# Nanobody designs against methylmalonyl-CoA epimerase

The target is methylmalonyl-CoA epimerase from a Euryarchaeota archaeon: MIGPAHHVGIAVKRLEDGVVPYRALGFEPASMEDIPSEGVRAAFLLAGGVQIELLESLRPDGVIARFIERRGEGLHHLAFATDDIRTAMTRLQTGGLELVDTEPRRGAHGRLVAFVHPRTAHGVLIELVQESALSRKPATQRD

The starting nanobody, numbered sequentially along its chain: QVQLQESGGGLVQAGGSLRLSCAASGNTRSLFAMGWYRQAPGKEREFVAAIDIFDDTDYADSVKGRFTISRDNAKNTVYLQMNSLKPEDTAVYYCASGNPDYWGQGTQVTVSS

A model of the two together, with the target as the first chain:
């Protein structure tokens, strides 16, 4: 089963500027931190049970910096939770989506992840994140 | 941990072609971007080409028009097609992923005049 939304990753040139629209919407970052293993500085905001991750590259040639150079600031990826990533991958392939890999990968914190290539998703990079259980409530209300 | 394995290096005459391959495995978001760097004897490692998960590409000026990077998603493999090779392209070529954080062992390319 796929869902709920897990997080939205947004590429920004500078976190200080990137948070401004979200503050105007009434959201404050819960935290800001360097994540050297991902090559980014991140601000995490909770918006109605969905985490928004603003991502600033730590390096001029990093993944986020290259994305911004080619595509500008904005949506980098959209993530959904699943309780069975292998079944979800099969379902998405049968539905005509192109997966980046044929097998799940270990992501941050050791969770299994898989990616849907943007080519078959209207330019959106989609991530699946395996969790032991899904919640029908917003992520912030999960036990 | 990302593991990168290069192949396809060798000896080729100037004007010739080679295709390098990099098979990737591992559990990291750093596979969002993969690329090639090279290091000639006595010189610093330099950027050659990169491709990201969106299939956007970037090239060093010295190889534009001669080298093409591509990705086979089904095999999780990145290729570097090197055409019109010159003696100055002689180097050890390294596959890299992430920002970059992970490196392969390298494959030797030697271009004879």
């Amino acid at each position: 089963m796929i869902g709920p939304a897990h997080h939205v990753g947004i590429a920004v040139k500078r976190l200080e500027d990137g948070v401004v629209p979200y503050r105007a919407l009434g959201f404050e970052p819960a935290s800001m931190e360097d994540i050297p293993s991902e090559g980014v500085r991140a601000a995490f905001l909770l918006a109605g049970g969905v985490q928004i991750e603003l991502l600033e590259s730590l390096r001029p040639d990093g993944v986020i910096a290259r994305f911004i150079e080619r595509r500008g600031e904005g949506l980098h990826h959209l993530a959904f939770a699943t309780d069975d990533i292998r079944t979800a991958m099969t379902r998405l392939q049968t539905g005509g989506l192109e997966l980046v890999d044929t097998e799940p990968r270990r992501g941050a914190h050791g969770r299994l992840v898989a990616f849907v290539h943007p080519r078959t998703a209207h330019g959106v990079l989609i991530e699946l994140v395996q969790e032991s259980a899904l919640s029908r409530k917003p992520a912030t209300q999960r036990d | 941990q990302v593991q990168l394995q290069e192949s396809g290096g060798g000896l080729v005459q100037a004007g010739g072609s080679l295709r390098l391959s990099c098979a990737a495995s591992g559990n990291t978001r750093s596979l969002f971007a993969m690329g090639w760097y090279r290091q000639a004897p006595g010189k610093e490692r330099e950027f050659v080409a990169a491709i990201d998960i969106f299939d956007d590409t970037d090239y060093a000026d010295s190889v534009k028009g001669r080298f093409t990077i591509s990705r086979d998603n089904a095999k999780n493999t990145v290729y570097l097609q090197m055409n019109s090779l010159k003696p100055e392209d002689t180097a050890v070529y390294y596959c890299a992923s992430g920002n970059p954080d992970y490196w392969g062992q390298g494959t030797q390319v030697t271009v004879s005049s």

Nothing here was measured: all structures and effects on binding are computed predictions.

## CDR3, CDR1 and the surface around the target's Val63

Does swapping the binder's Asn99 to Ser make the association less stable? Yes, it is predicted to be less stable. In CDR3, Asn99 hydrogen-bonds to the backbone of the target's Glu38 and Val63 and rests against Gly62 and Val63. With serine, no reliable binding position emerges, perhaps because the shorter side chain cannot span this site. The starting design remains the parent sequence, the best so far.

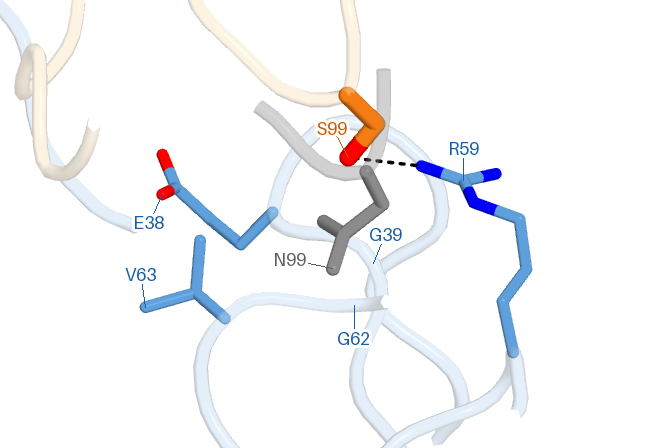
Asn99 to Ser beside the target's Glu38, Arg59 and Val63, with the old side chain gray, the new one orange and target residues blue. Only one of the repeated predictions is pictured each time, with dashes for its possible hydrogen bonds; the text goes by what most predictions agree on, which may be fewer bonds.

Are Phe32 to Asp, Asp58 to Phe and Asn99 to Asp, together, bad news for binding? No, good news: predicted binding rises. Asp99 trades asparagine's hydrogen bonds for a salt bridge with the target's Arg59. In CDR2, Phe58 gives up salt bridges to the target's Arg66 and Arg70 and lies against those residues and Glu69. In CDR1, Asp32 loses nearly all of phenylalanine's hydrophobic contact. Their separate contributions are unclear, and all three enter the parent sequence.

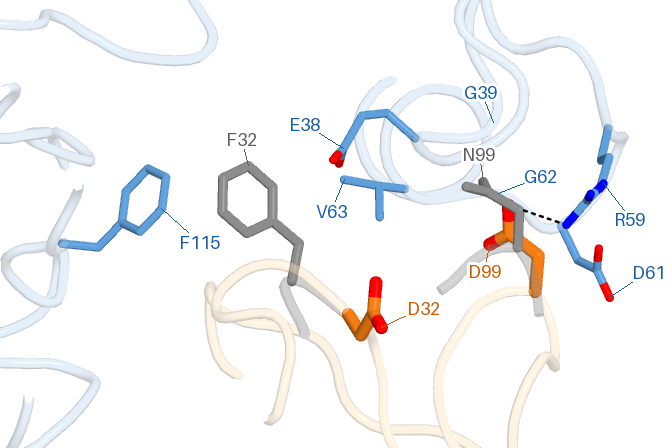
Asn99 to Asp and Phe32 to Asp, with the target's Glu38, Arg59, Val63 and Phe115.

Does the Ala33 to Ile variant show enhanced affinity over the parent sequence? Yes, modelled affinity is enhanced. Alanine at this CDR1 position only grazes the target's Arg66, whereas isoleucine sits against both Val63 and Arg66. The larger hydrocarbon side chain probably fills space that a methyl group leaves empty. Ile33 is carried forward.

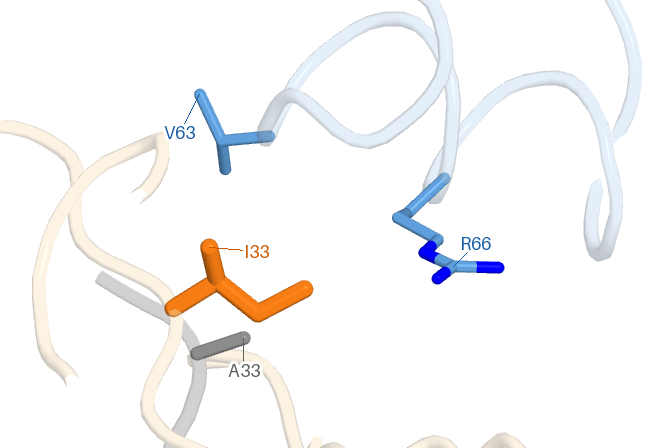
Ala33 to Ile, with the target's Val63 and Arg66.

## Charged contacts and packing across the three loops

Do Arg29 to Asp, Asp55 to Tyr and Asp56 to Tyr destabilize the association? Yes, the predicted loss is large. In the parent sequence, CDR1's Arg29 meets the target's Ser37 and Glu38, while CDR2's Asp55 and Asp56 pair with its Arg119 and Arg71, respectively. The variant has no dependable modelled arrangement on the target. Removing those charge pairs and putting an acid near Glu38 could both hurt, though no swap can be singled out. None is kept.

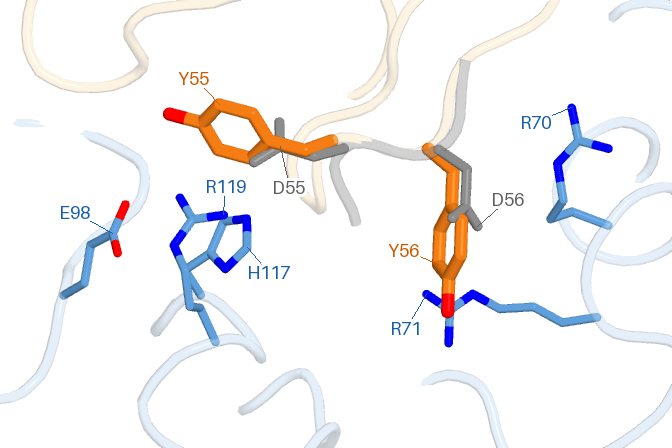
Asp55 to Tyr and Asp56 to Tyr, laid onto the earlier design's pose, with the target's Arg70, Arg71, His117 and Arg119.

Do Asp32 to Phe and Gly98 to Val spell trouble for binding? No, binding is expected to rise. The restored Phe32 settles against the target's Val63 and Phe115, a nonpolar surface that should suit a ring better than a charge. Val98 in CDR3 only brushes the target's Arg59 to Val63 stretch, but neighbouring Asp99 gains contact with Glu38 and Val63. Either swap could be responsible, and both join the parent sequence.

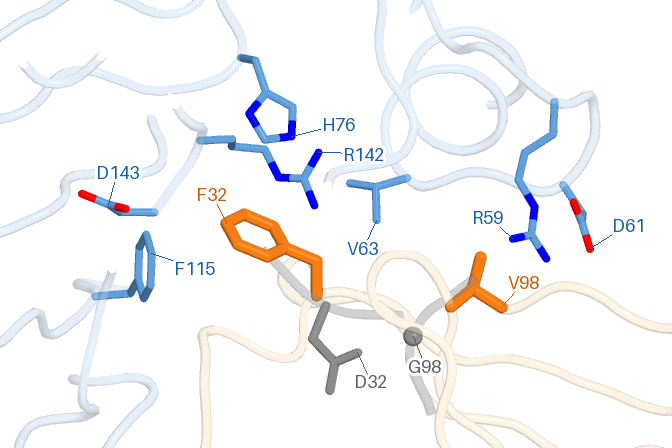
Asp32 to Phe and Gly98 to Val, with the target's Arg59, Asp61, Val63 and Phe115.

Does a design with Thr28 to Phe, Phe58 to Asp and Asp99 to Asn have enhanced affinity? No, predicted affinity is greatly diminished. Phe28 in CDR1 adds only a glancing contact with the target's Arg105 and Arg106. Asp58 loses the ring's packing along Arg66, Glu69 and Arg70, and neutral Asn99 hydrogen-bonds to the target's backbone but has no salt bridge to Arg59. Those losses plausibly add up, and the parent sequence stands.

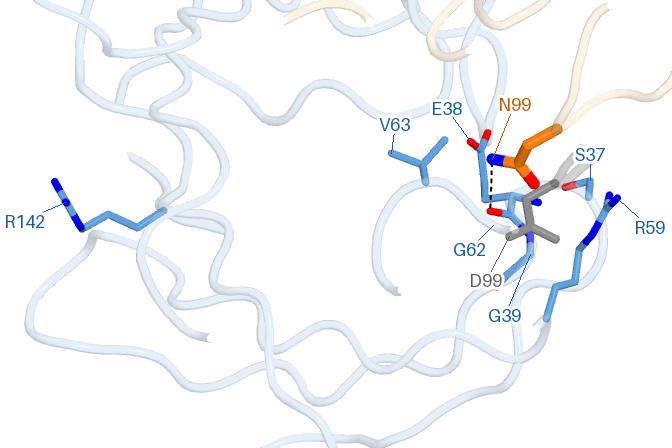
Asp99 to Asn, with the target's Glu38, Gly39, Arg59 and Val63.

Is the complex less stable with Asn27 to Arg, Asp55 to Ala and Asp99 to Ser? Yes, computed stability falls. Arg27 in CDR1 finds a salt bridge with the target's Glu103. However, Ala55 cannot keep aspartate's bonds to the target's His117 and Arg119, and Ser99 only skims the site around Glu38 and Arg59. The new pairing apparently fails to compensate, so the swaps are dropped.

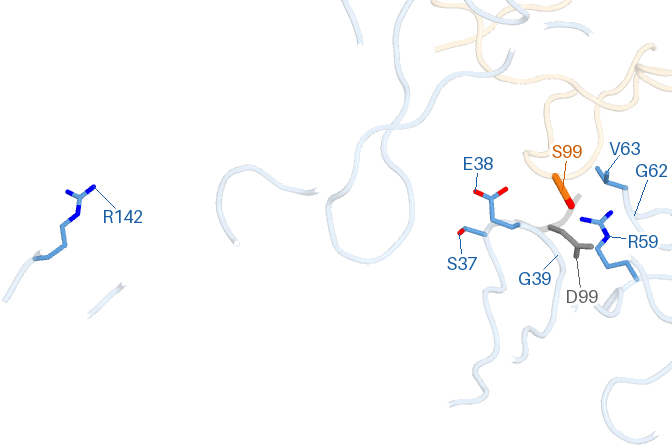
Asp99 to Ser, with the target's Ser37, Glu38, Gly39 and Arg59.

Are Leu31 to Met, Ile33 to Pro and Asp101 to Ser bad news for binding? Yes, predicted binding suffers badly. Met31 in CDR1 trades a backbone hydrogen bond to the target's Arg105 for contact with Phe115, which the binder's Phe32 now loses. Pro33 keeps Val63 but no longer reaches Arg66, and Ser101 in CDR3 gives up a salt bridge with the target's Arg59. Proline's rigid backbone may distort CDR1, though that is not tested alone. The parent sequence is unchanged.

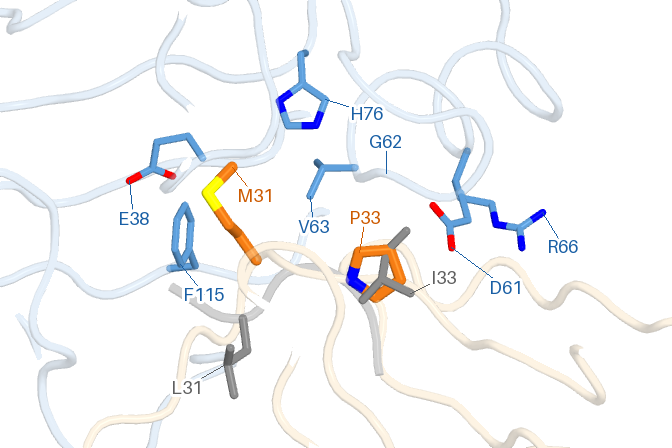
Ile33 to Pro and Leu31 to Met, with the target's Gly62, Val63, Arg66 and Phe115.

Does Asp101 to Met enhance affinity over the parent sequence? No, modelled affinity is comparable. The binder again loses this position's salt bridge with the target's Arg59, and methionine makes only faint contact with Asp61. The bridge seems dispensable, perhaps because the binder's Asp99 also pairs with Arg59. With nothing gained, Asp101 stays.

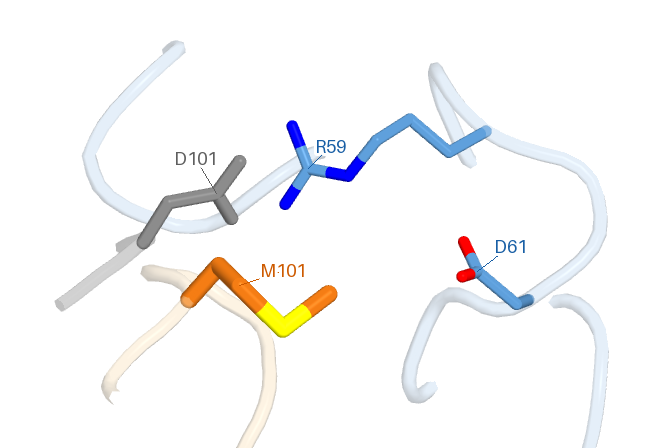
The binder's Asp101 to Met, with the target's Arg59 and Asp61.

## CDR2 and the neighbouring loops

Does Phe58 to Asp, on its own, make the association less stable? Yes, it is predicted to weaken. The ring lies along the target's Arg66, Glu69 and Arg70, while aspartate holds no lasting contact here. An acid looks like a natural partner for arginines, but their long, flat side chains also offer a surface for an aromatic ring, and that packing appears to be worth more. Phe58 is retained.

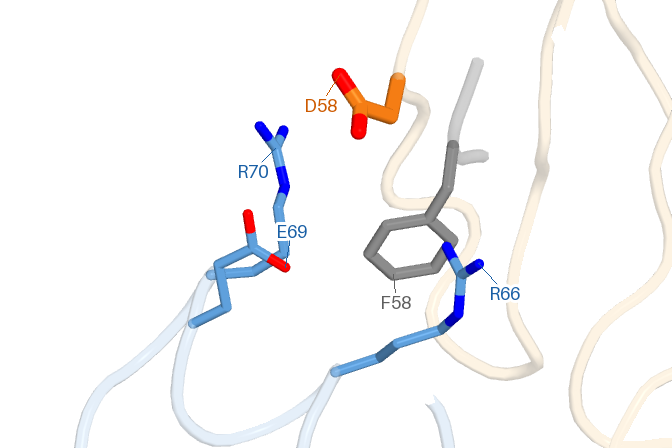
Phe58 to Asp, with the target's Arg66, Glu69 and Arg70.

Is Ile53 to Trp bad news for binding? Yes, computed binding drops sharply. Ile53 in CDR2 nestles against the target's Val100, Phe115 and Leu125. Tryptophan keeps these partners, reaches Arg105 and adds a backbone hydrogen bond to His117, while the binder's Asp99 loses its packing against Val63. The contacts do not readily explain so large a drop, though the bulky ring may shift how the binder sits. Ile53 remains.

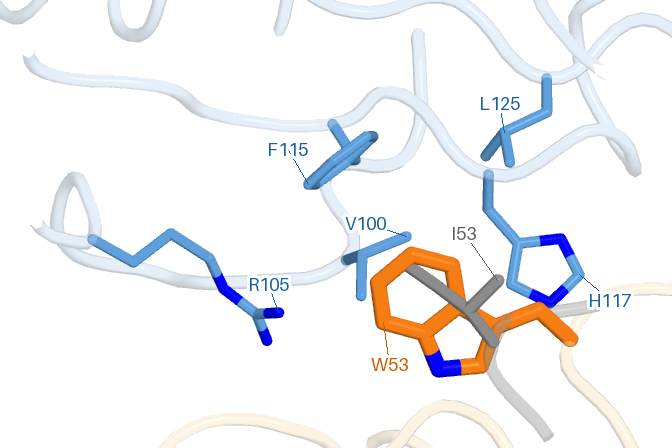
Ile53 to Trp, with the target's Val100, Arg105, Phe115, His117 and Leu125.

Do Phe58 to Asp, Val98 to Leu and Asp99 to Asn give enhanced affinity? No, expected affinity is much diminished. This time Asp58 does form salt bridges with the target's Arg66 and Arg70, in place of the ring's packing. Leu98 merely grazes Asp61, and Asn99 loses the Arg59 salt bridge and the hold on Glu38, Gly39 and Val63. The drop exceeds that from Asp58 alone, suggesting that the CDR3 swaps add to the cost. All are discarded.

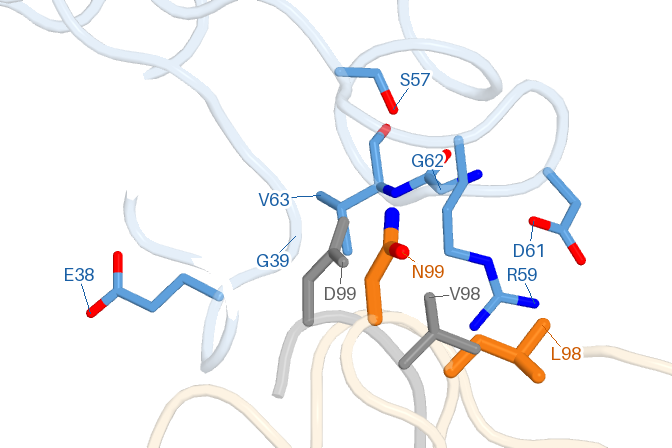
Asp99 to Asn and Val98 to Leu, with the target's Glu38, Arg59, Asp61 and Val63.

Do Phe32 to Asn, Ile33 to Met and Ile53 to Val make the association less stable? No, predicted stability is about the same. Asn32 lets go of the target's Val63 and Phe115, while Met33 preserves the packing against Val63 and Arg66. The smaller Val53 keeps Val100 and Leu125, loses Phe115 and gains a backbone hydrogen bond to His117. Gains and losses may cancel, but the ring at position 32 does not look essential. The parent sequence is kept.

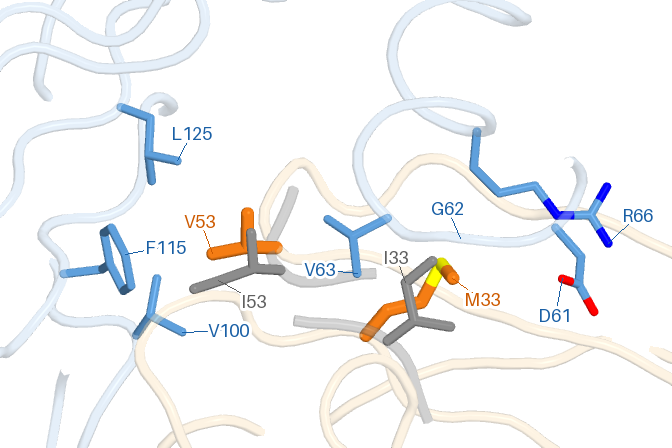
Ile53 to Val and Ile33 to Met, with the target's Val63, Arg66, Val100, Phe115 and Leu125.

Is Phe54 to Ile a setback for binding? No, the prediction is neutral. Phe54 in CDR2 sits among the target's Phe67, Arg71, His76, Pro118 and Leu125. Isoleucine no longer reaches Phe67 or His76, but keeps the rest and adds a backbone hydrogen bond to His117. The pocket seems to accept a smaller hydrophobic group, though without benefit, so Phe54 stays.

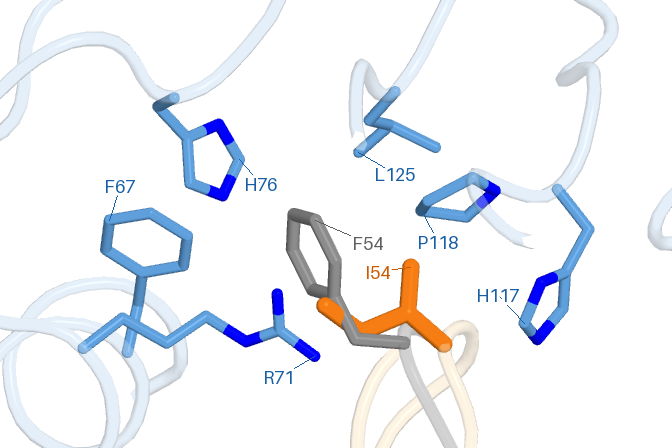
Phe54 to Ile, with the target's Phe67, Arg71, His76, Pro118 and Leu125.

## CDR1 and the rim of the interface

Does the Leu31 to Gly variant show enhanced affinity? No, computed affinity is comparable. Leu31 holds the target's Arg105 through a backbone hydrogen bond, and with glycine the binder's Ser30 supplies such a bond instead. The leucine side chain probably contributes little to the interface. The swap is not adopted.

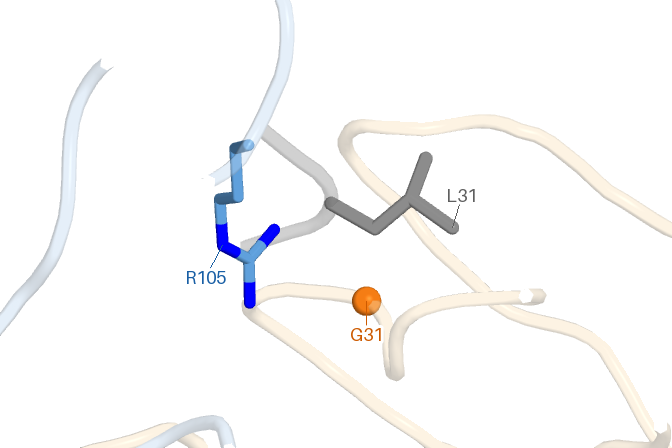
Leu31 to Gly, with the target's Arg105.

Does Ile33 to Leu destabilize the association? No, it is predicted to become more stable. Both residues rest against the target's Val63 and Arg66, and the binder's Tyr37 even loses a hydrogen bond to Asp61, so the contacts do not account for the gain. Leucine branches farther from the backbone and may simply fit better. Leu33 enters the parent sequence.

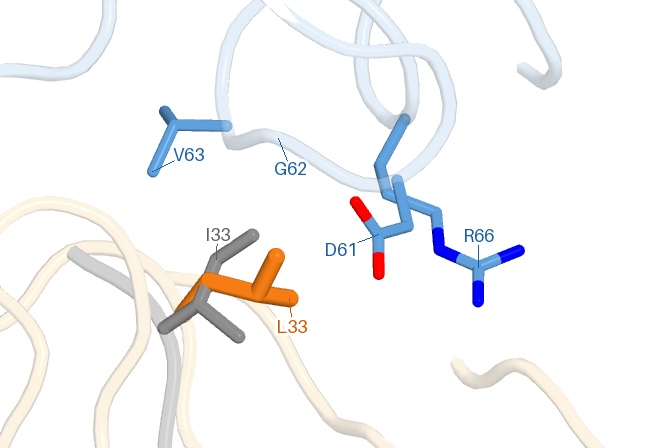
Ile33 to Leu, with the target's Asp61, Gly62, Val63 and Arg66.

Are Arg29 to Lys, Asp56 to Pro and Phe58 to Tyr bad news for binding? Yes, modelled binding suffers heavily. Lys29 keeps the salt bridge with the target's Glu38. Tyr58 still lies against Arg66 and Arg70 and hydrogen-bonds to Arg66's backbone, but loses Glu69. Pro56 removes the salt bridge to Arg71 and may strain CDR2, where Ile53 slips off the target's Phe115. Proline is a reasonable suspect, though unproven, and none of the swaps is kept.

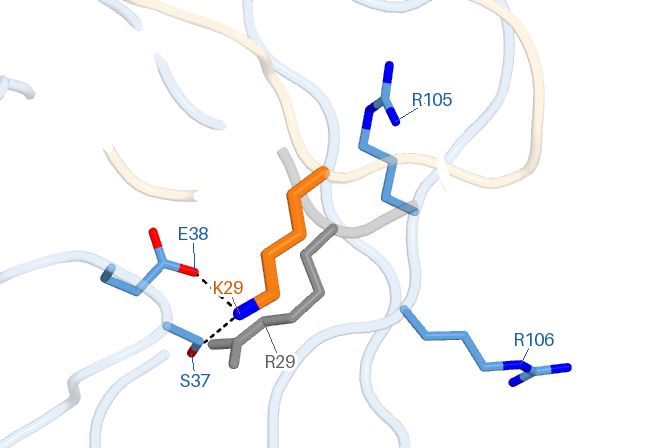
Arg29 to Lys, with the target's Ser37, Glu38 and Arg105.

## The whole interface

The best design carries Ala33 to Leu, Asp58 to Phe, Gly98 to Val and Asn99 to Asp, and is predicted, with a confidently modelled interface, to bind far better than the start: QVQLQESGGGLVQAGGSLRLSCAASGNTRSLFLMGWYRQAPGKEREFVAAIDIFDDTFYADSVKGRFTISRDNAKNTVYLQMNSLKPEDTAVYYCASVDPDYWGQGTQVTVSS

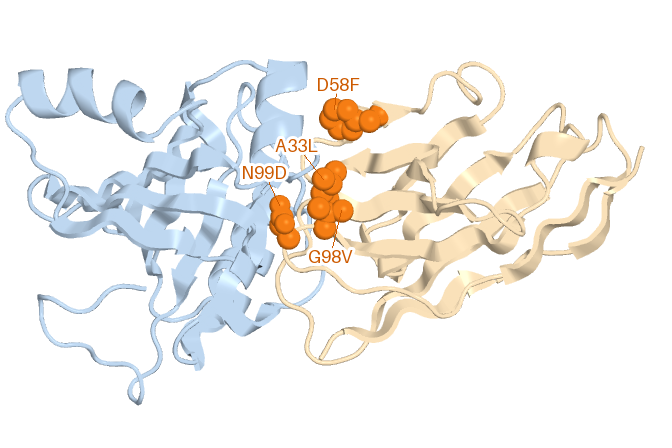
The final complex, with the target pale blue, the binder pale orange and side chains that differ from the start as orange spheres.

The predictions favor a hydrophobic center. The binder's Phe32, Ile53 and Phe54 cover the target's Val63, His76, Val100, Phe115 and Leu125, with some tolerance for smaller residues. Position 33 does best with leucine against Val63 and Arg66, and position 58 prefers phenylalanine to aspartate along the helix bearing Arg66 and Arg70.

Around that center, they favor complementary charges: the binder's Asp99 with the target's Arg59, Asp55 with Arg119, Asp56 with Arg71, and Arg29 with Glu38. Much of this evidence comes from combined swaps, so the value of each pair is uncertain. The binder's positions 31 and 101 look more forgiving.

The predictions argue against tryptophan at 53, aspartate at 58 and serine at 99, and more tentatively against proline at 33 or 56 and removing the acids at 55 and 56.